# Fitting a nanobody to a bacterial PTS EIIB domain

The surface this nanobody covered had three parts: a loop, the helix following it, and neighbouring strands with an exposed backbone edge. They belonged to a bacterial PTS EIIB type-2 domain-containing protein.

Target sequence: MAKKRVLFVCATGIATSTVVEEKVCEYLREEGIDFDADQRNLGSVPSIADDFDLIVATTQIPFEVKEPVVSGLPFLTGFGAEEALQKIKTVLAD

Starting nanobody: DVQLVESGGGLVQPGGSLRLSCAASGFTFSTFYVGWFRQAPGKEREFIGAIRPYGDMRYYEVSEKGRFTISRDNSKNTLYLQMNSLRPEDTAVYYCAALTREGGRQLAEYWGQGTLVTVSS

Folding the sequences together gives this model.
Amino acid sequence: MAKKRVLFVCATGIATSTVVEEKVCEYLREEGIDFDADQRNLGSVPSIADDFDLIVATTQIPFEVKEPVVSGLPFLTGFGAEEALQKIKTVLAD
Amino acid sequence: DVQLVESGGGLVQPGGSLRLSCAASGFTFSTFYVGWFRQAPGKEREFIGAIRPYGDMRYYEVSEKGRFTISRDNSKNTLYLQMNSLRPEDTAVYYCAALTREGGRQLAEYWGQGTLVTVSS
């Protein structure tokens, strides 16, 4: 099976979004999905997005990307996190 | 005794690539976040990024437009930094470090001695 690539995007370089990354990565590992992930700031996204299978973002992405984008905000608020994980799993299953 | 030993530095042309290694001993490498810093002449040391103990998640502080990739091999107790499309402003001493996370920031507990990277024609 091909290794999946996940890009976590935040508006700043400061890792207040570590909760999002840790929750998603733990879920994917428990589901047996072979994956690799990076966390980058928004400014890096145009140059690297094509290398990833999924973007999980806690900020608006104000430009077009070809990759699926899932909001990371449910993992910060606690509301809708299970649905967000299922969406992520569905996207990476392809 | 704890040791972190960087290698792979040297002189490289602009646009070139370089791979740095950091060999670790004297602590349980596989349980630490480990990462890279650099210090250019006359500047403060800056955080480049870190990699989780499992090796499945990388964090990058500096916006290098995807030119740098951090990786680790826990079976060899080694941390790597792949640098592509190098520019003169990447000239610096590069340090590896074993880190803790505190308040959402990477804080170095152990440091290497550094390896010099010079990017010049």
């Amino acid at each position: 099976m091909a290794k999946k690539r996940v890009l976590f995007v935040c508006a700043t370089g400061i890792a207040t979004s570590t909760v999002v990354e840790e929750k998603v990565c733990e879920y994917l590992r428990e589901e047996g999905i072979d994956f690799d992930a990076d966390q980058r700031n928004l400014g890096s996204v145009p140059s690297i997005a094509d290398d990833f299978d999924l973007i999980v973002a806690t900020t608006q992405i104000p430009f077009e990307v070809k990759e699926p984008v899932v909001s990371g905000l449910p993992f910060l608020t606690g509301f809708g996190a299970e649905e967000a994980l299922q969406k992520i799993k569905t996207v990476l299953a392809d | 005794d704890v040791q972190l030993v960087e290698s792979g530095g040297g002189l490289v042309q602009p646009g070139g690539s370089l791979r740095l290694s950091c060999a670790a001993s004297g602590f349980t490498f596989s349980t630490f976040y480990v990462g890279w810093f650099r210090q250019a002449p006359g500047k403060e040391r800056e955080f480049i990024g870190a990699i989780r103990p499992y090796g499945d998640m990388r964090y990058y502080e500096v916006s290098e437009k995807g030119r740098f990739t951090i990786s680790r091999d826990n079976s060899k107790n080694t941390l790597y930094l792949q640098m592509n499309s190098l520019r003169p402003e990447d000239t610096a001493v590069y340090y590896c470090a074993a880190l803790t996370r505190e308040g959402g920031r990477q804080l170095a507990e152990y440091w290497g001695q550094g390896t010099l990277v010079t990017v010049s024609s």

Residues are numbered sequentially along each chain, not by an antibody scheme. Every replacement was made in the binder and judged against the incumbent, the best design so far. The structures and binding effects may be plausible, but all were computed rather than measured.

## Trial 1: Arg58→Tyr

The model said Arg58→Tyr, in CDR2, weakened the interface. Arginine had formed salt bridges with the target's Asp36 and Asp38, while its backbone paired with the same strand. The variant could not be placed reliably, perhaps because neutral tyrosine cannot supply those bridges.

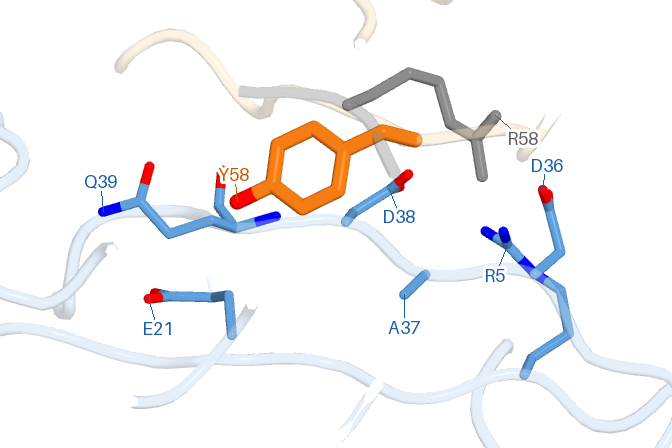
Arg58→Tyr laid onto the earlier pose, with the old side chain gray, the new one orange and target residues, including Asp36 and Asp38, blue. Throughout, dashed lines are the polar contacts of just the one model drawn; the discussion ignores those that don't recur across predictions.

## Trial 2: Met57→Arg

For Met57→Arg, in CDR2, the model expected binding to fall. Methionine had nestled between helix and strands, against the target's Phe8, Glu21, Cys25, Ala37, Asp38 and Gln39. No dependable pose emerged with arginine, whose charge probably suited this partly greasy site poorly.

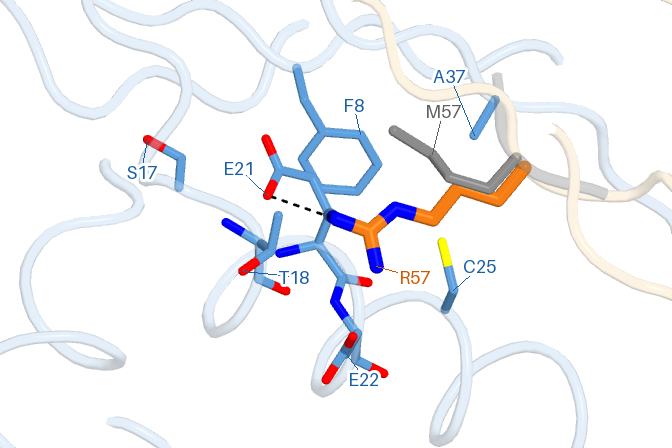
Met57→Arg near target Phe8, Glu21 and Cys25.

## Trial 3: Asp56→Phe

Asp56→Phe was predicted to bind more weakly than the incumbent. This CDR2 aspartate had rested against target Phe35 and shared a backbone hydrogen bond with target Ala37. A bulky ring may have disturbed that pairing, though the variant's placement was too uncertain to tell.

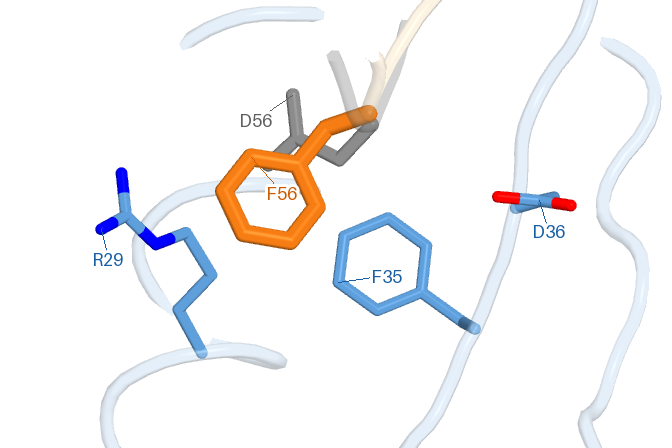
Asp56→Phe beside target Arg29, Phe35 and Asp36.

## Trial 4: Arg52→Asn

According to the model, Arg52→Asn in CDR2 strengthened the interface, and the variant became the incumbent. Arginine had made a salt bridge with target Glu22 but sat near the positive target Arg29. Asparagine only grazed Arg29, and binder Tyr59 also lost its hydrogen bond to Glu22. Relief from repulsion apparently outweighed both losses.

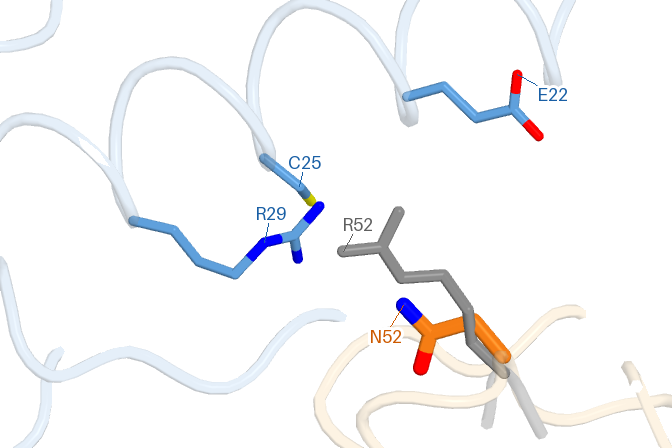
Arg52→Asn with target Glu22, Cys25 and Arg29.

## Trial 5: Tyr54→Gly

With Tyr54→Gly, binding was expected to fall sharply. The CDR2 tyrosine had lain against target Arg29, and the variant had no trustworthy pose. Glycine removed the contacting side chain and may also have loosened the loop.

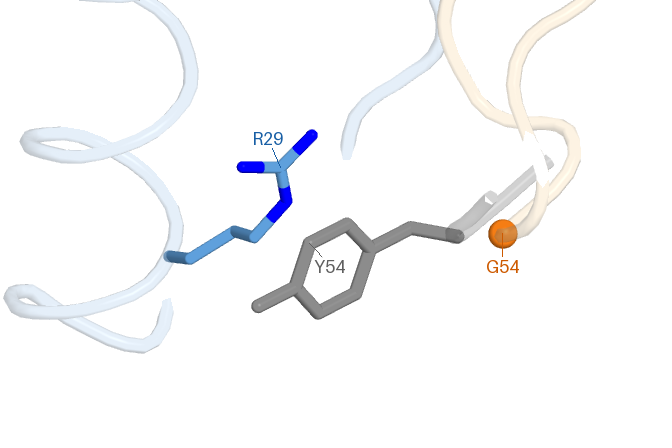
Tyr54→Gly beside target Arg29.

## Trial 6: Tyr54→Ser

The prediction for Tyr54→Ser was far weaker binding than the incumbent's. Again the model could not settle on a placement. Serine kept a hydroxyl but was probably too short to replace the ring's contact with target Arg29.

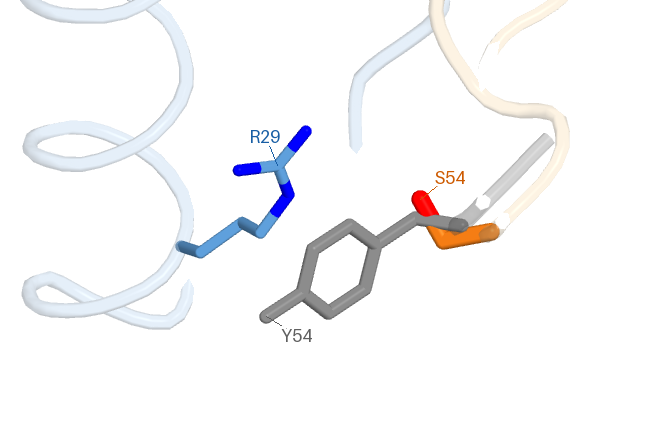
Tyr54→Ser beside target Arg29.

## Trial 7: Tyr54→Arg

The model said Tyr54→Arg weakened the interface. Arginine still reached target Arg29, but likely paid for bringing two positive charges together. Binder Met57 lost contact with target Cys25, and new contacts from binder Tyr59 and Val62 to target Ile14 and Asn41, respectively, did not compensate.

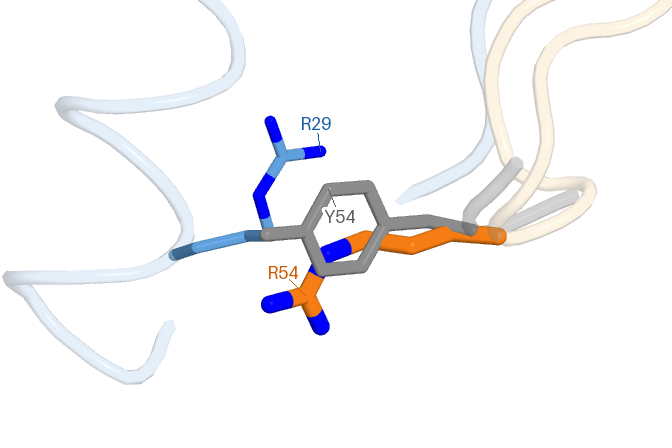
Tyr54→Arg beside target Arg29.

## Trial 8: Arg58→Met

For Arg58→Met, the model expected a steep drop in binding. The incumbent's arginine formed a salt bridge with target Asp36, whereas the variant lacked a reliable pose. Methionine is long and flexible but, like tyrosine, uncharged, suggesting that this position depended on positive charge.

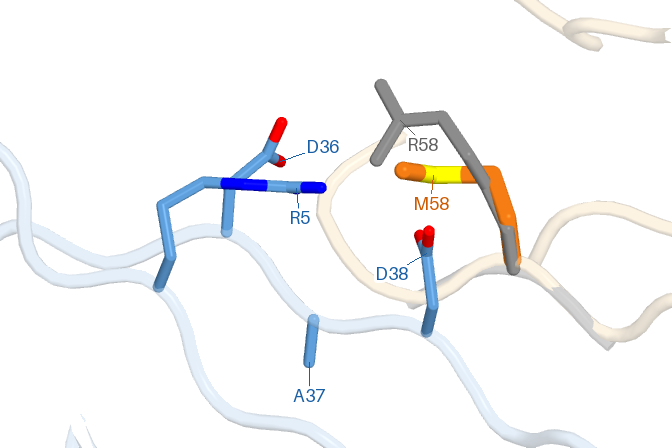
Arg58→Met laid onto the earlier pose, near target Arg5, Asp36 and Asp38.

## Trial 9: Ala108→Pro

Ala108→Pro, in CDR3, improved predicted binding and was carried forward. Neither residue touched the target consistently, and binder Glu64 lost a salt bridge with target Arg40, so the contacts did not explain the gain. Proline may have stiffened the loop in a useful shape.

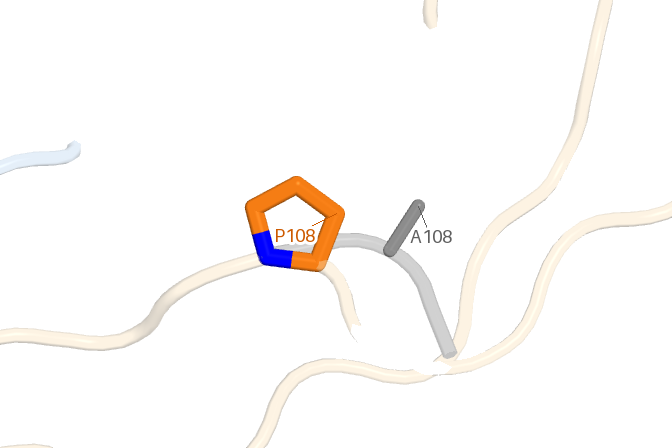
Ala108→Pro, with no target residue close enough to draw.

## Trial 10: Arg101→Ile

In the model, Arg101→Ile in CDR3 strengthened the interface, giving a new incumbent. A salt bridge with target Glu22 gave way to glancing contact with that residue and target Thr18. Meanwhile, binder Phe47 gained contact with target Thr16, and binder Arg58 hydrogen-bonded to the backbone of target Ala37, though it also neared the positive target Arg5. The compact, nonpolar side chain may have let the wider interface settle.

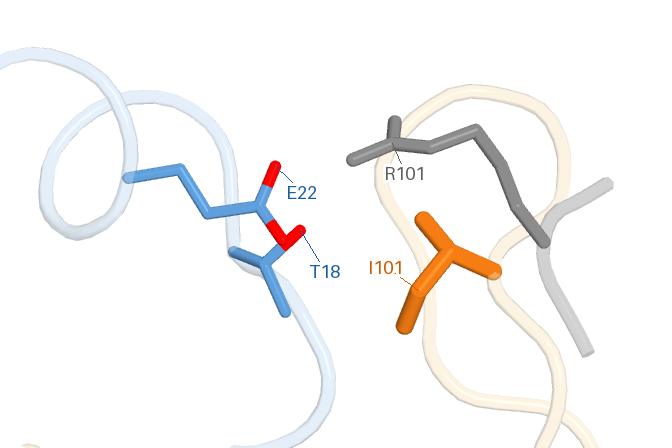
Arg101→Ile near target Thr18 and Glu22.

## Trial 11: Gly104→Asn

For Gly104→Asn, in CDR3, binding was expected to fall. The backbone hydrogen bonds to target Thr18 survived, and asparagine added contact with target Val19. Binder Tyr60 and Glu61 gained contacts, while binder Val62 parted from target Asn41. These changes offered no clear explanation, but the loop may have needed glycine's backbone freedom.

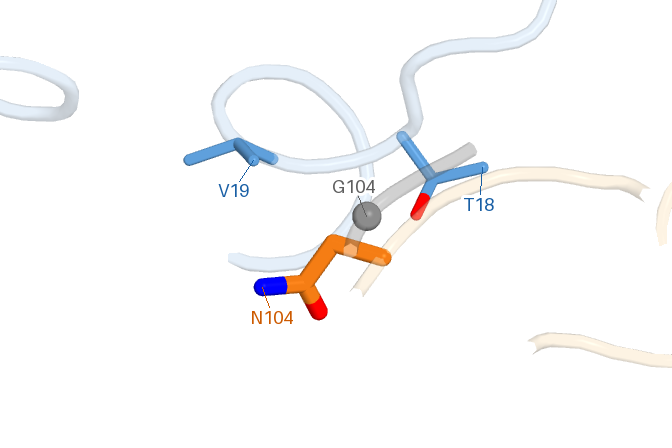
Gly104→Asn beside target Thr18 and Val19.

## Trial 12: Gln106→His

Gln106→His, also in CDR3, was predicted to bind less well than the incumbent. Glutamine had lain against the target's Thr16 and Thr18, hydrogen-bonding to the Thr16 backbone through both main chain and side chain. Histidine merely brushed Thr18, and binder Tyr33 and Phe47 lost packing nearby. The ring seemingly could not reproduce glutamine's reach and geometry.

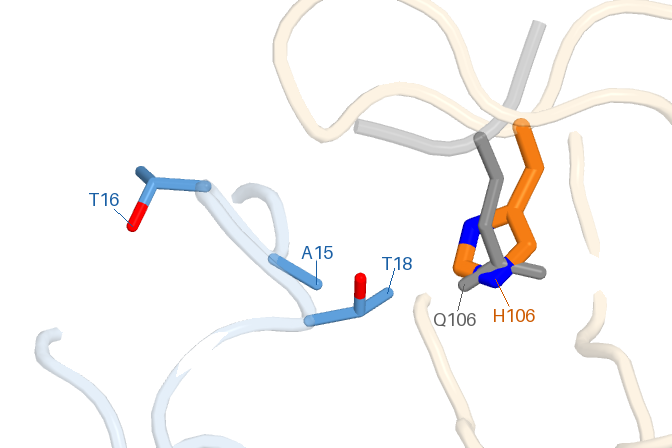
Gln106→His with target Ala15, Thr16 and Thr18.

## Trial 13: Met57→Glu

The model said Met57→Glu greatly weakened the interface, and it found no convincing pose. In methionine's place by target Phe8 and Cys25, glutamate would probably bury a negative charge close to the target's own Glu21 and Asp38.

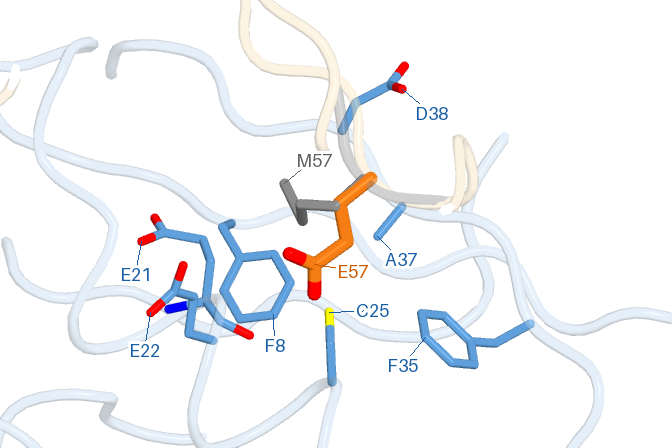
Met57→Glu laid onto the earlier pose, among target Phe8, Glu21, Cys25 and Asp38.

## Trial 14: Tyr54→Glu

For Tyr54→Glu, the model expected binding to hold about level, and the incumbent kept tyrosine. Glutamate preserved the packing against target Arg29 and added a salt bridge to it. That attraction may have roughly repaid the loss of the aromatic surface.

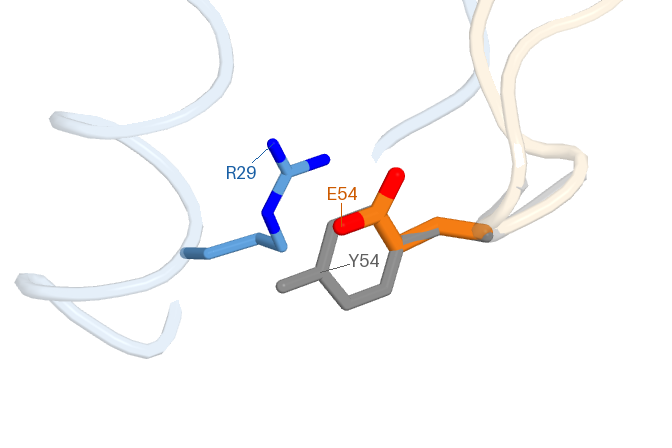
Tyr54→Glu beside target Arg29.

## Trial 15: Gln106→Leu

Gln106→Leu left predicted binding far below the incumbent's. Leucine retained the backbone pairing with target Thr16 and contact with both it and target Thr18. However, the side-chain hydrogen bond vanished, and binder Tyr33 came away from Thr18. Glutamine's amide therefore seemed important, although the contacts did not explain why leucine fared worse than histidine.

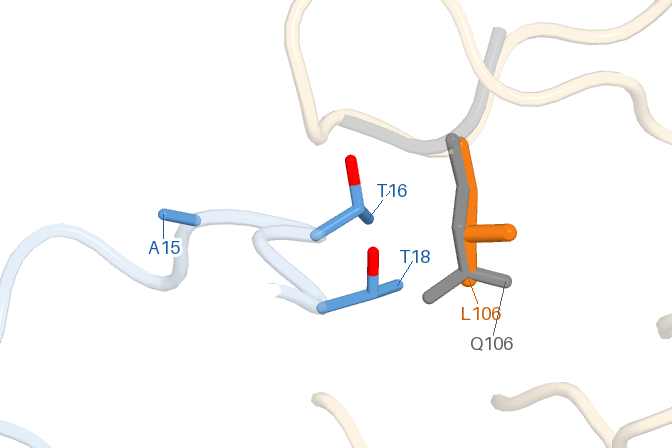
Gln106→Leu with target Ala15, Thr16 and Thr18.

## Trial 16: Ile101→His

By the model's account, Ile101→His weakened the interface. Histidine hydrogen-bonded to target Glu22, which isoleucine had only skimmed, but the side chains of binder Arg58 and Gln106 lost hydrogen bonds to the target backbone. As with arginine here, a polar link to Glu22 seemed to come at the expense of the fit elsewhere.

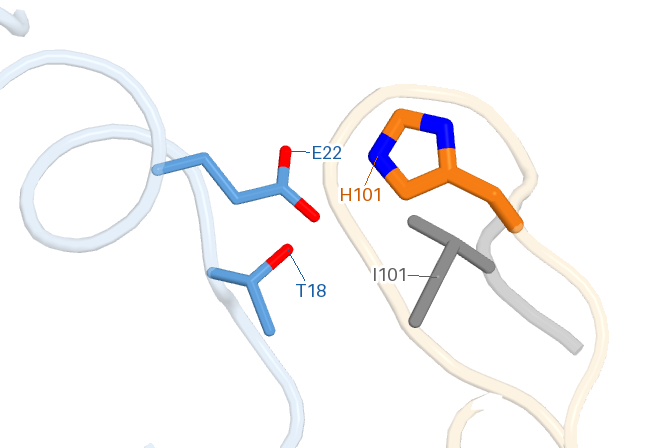
Ile101→His near target Thr18 and Glu22.

## Trial 17: Tyr33→Glu

With Tyr33→Glu, in CDR1, binding was expected to fall steeply. Tyrosine had leaned on target Thr18 and hydrogen-bonded to target Glu22. The variant could not be positioned with confidence, plausibly because a hydrogen-bond donor had become an acid facing another acid.

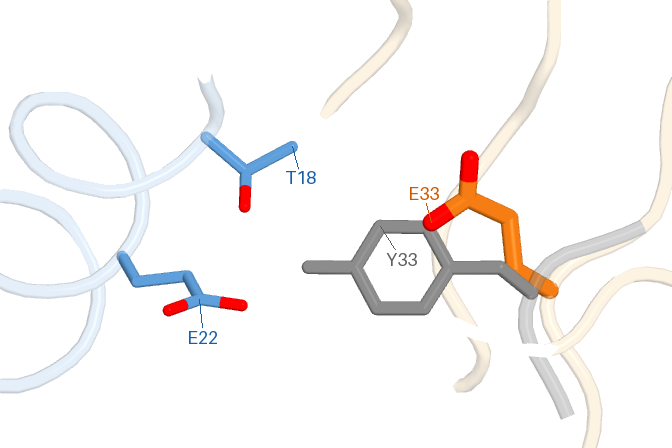
Tyr33→Glu near target Thr18 and Glu22.

## Trial 18: Met57→Asp

The prediction for Met57→Asp was much weaker binding than the incumbent's, with no reliable pose. Short, charged aspartate was unlikely to fill methionine's space by target Phe8 and Cys25. Together with arginine and glutamate, it suggested a site that disfavored either charge, especially negative.

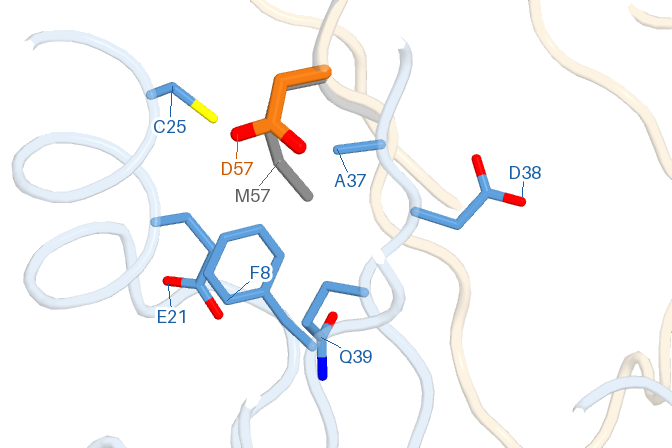
Met57→Asp laid onto the earlier pose, among target Phe8, Glu21, Cys25 and Asp38.

## Trial 19: Glu102→Leu

The model said Glu102→Leu, in CDR3, left the interface about as strong, so the incumbent stayed. Neither side chain made lasting contact with the target, which probably explained the tolerance. Binder Glu61 gained contacts with target Gly13 and Ala15 without evident benefit.

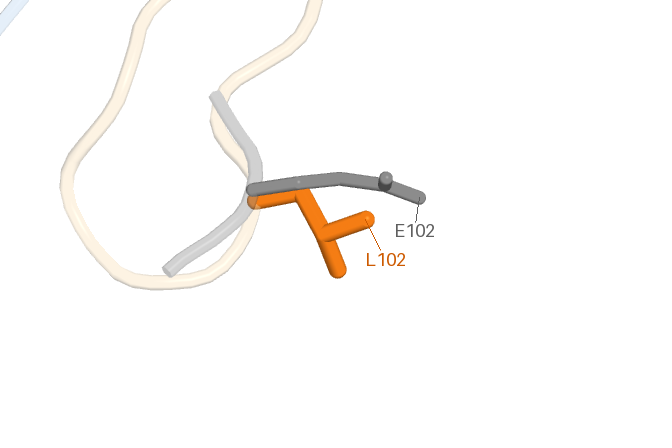
Glu102→Leu, with no target residue close enough to draw.

## The final design and what the target wants

The best design combined Arg52→Asn, Arg101→Ile and Ala108→Pro, and its predicted binding was far better than the start's.

Final sequence: DVQLVESGGGLVQPGGSLRLSCAASGFTFSTFYVGWFRQAPGKEREFIGAINPYGDMRYYEVSEKGRFTISRDNSKNTLYLQMNSLRPEDTAVYYCAALTIEGGRQLPEYWGQGTLVTVSS

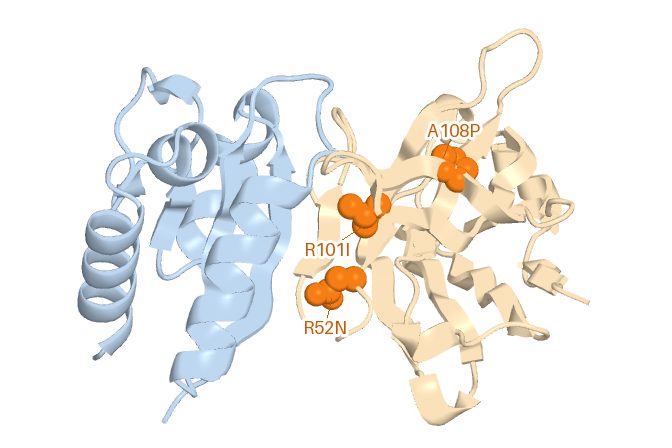
The final complex, with the target pale blue, the binder pale orange and side chains that differ from the start as orange spheres.

None of the retained replacements was a main contact in the confidently modelled final interface. Instead, the backbones of binder Asp56, Arg58 and Tyr60 paired with the target's strand at Ala37 and Gln39, while binder Gly104 and Gln106 held target Thr18 and Thr16.

Along the strand, the predictions favored a binder with nonpolar methionine at 57, positive arginine at 58 facing the target's aspartates, and aspartate over phenylalanine at 56. Against the helix, they favored Tyr33 as a partner for target Glu22, and tyrosine or glutamate at 54 to reach target Arg29. In CDR3, they preferred nonpolar isoleucine at 101, glycine at 104, glutamine's amide at 106 and proline at 108.

The choices to avoid, by the same predictions, were charge at binder position 57, an acid at 33, tiny side chains at 54, and arginine at 52 or 54 beside target Arg29. An added polar contact was no guarantee of better predicted binding, particularly when hydrogen bonds to the target's backbone were lost along with it.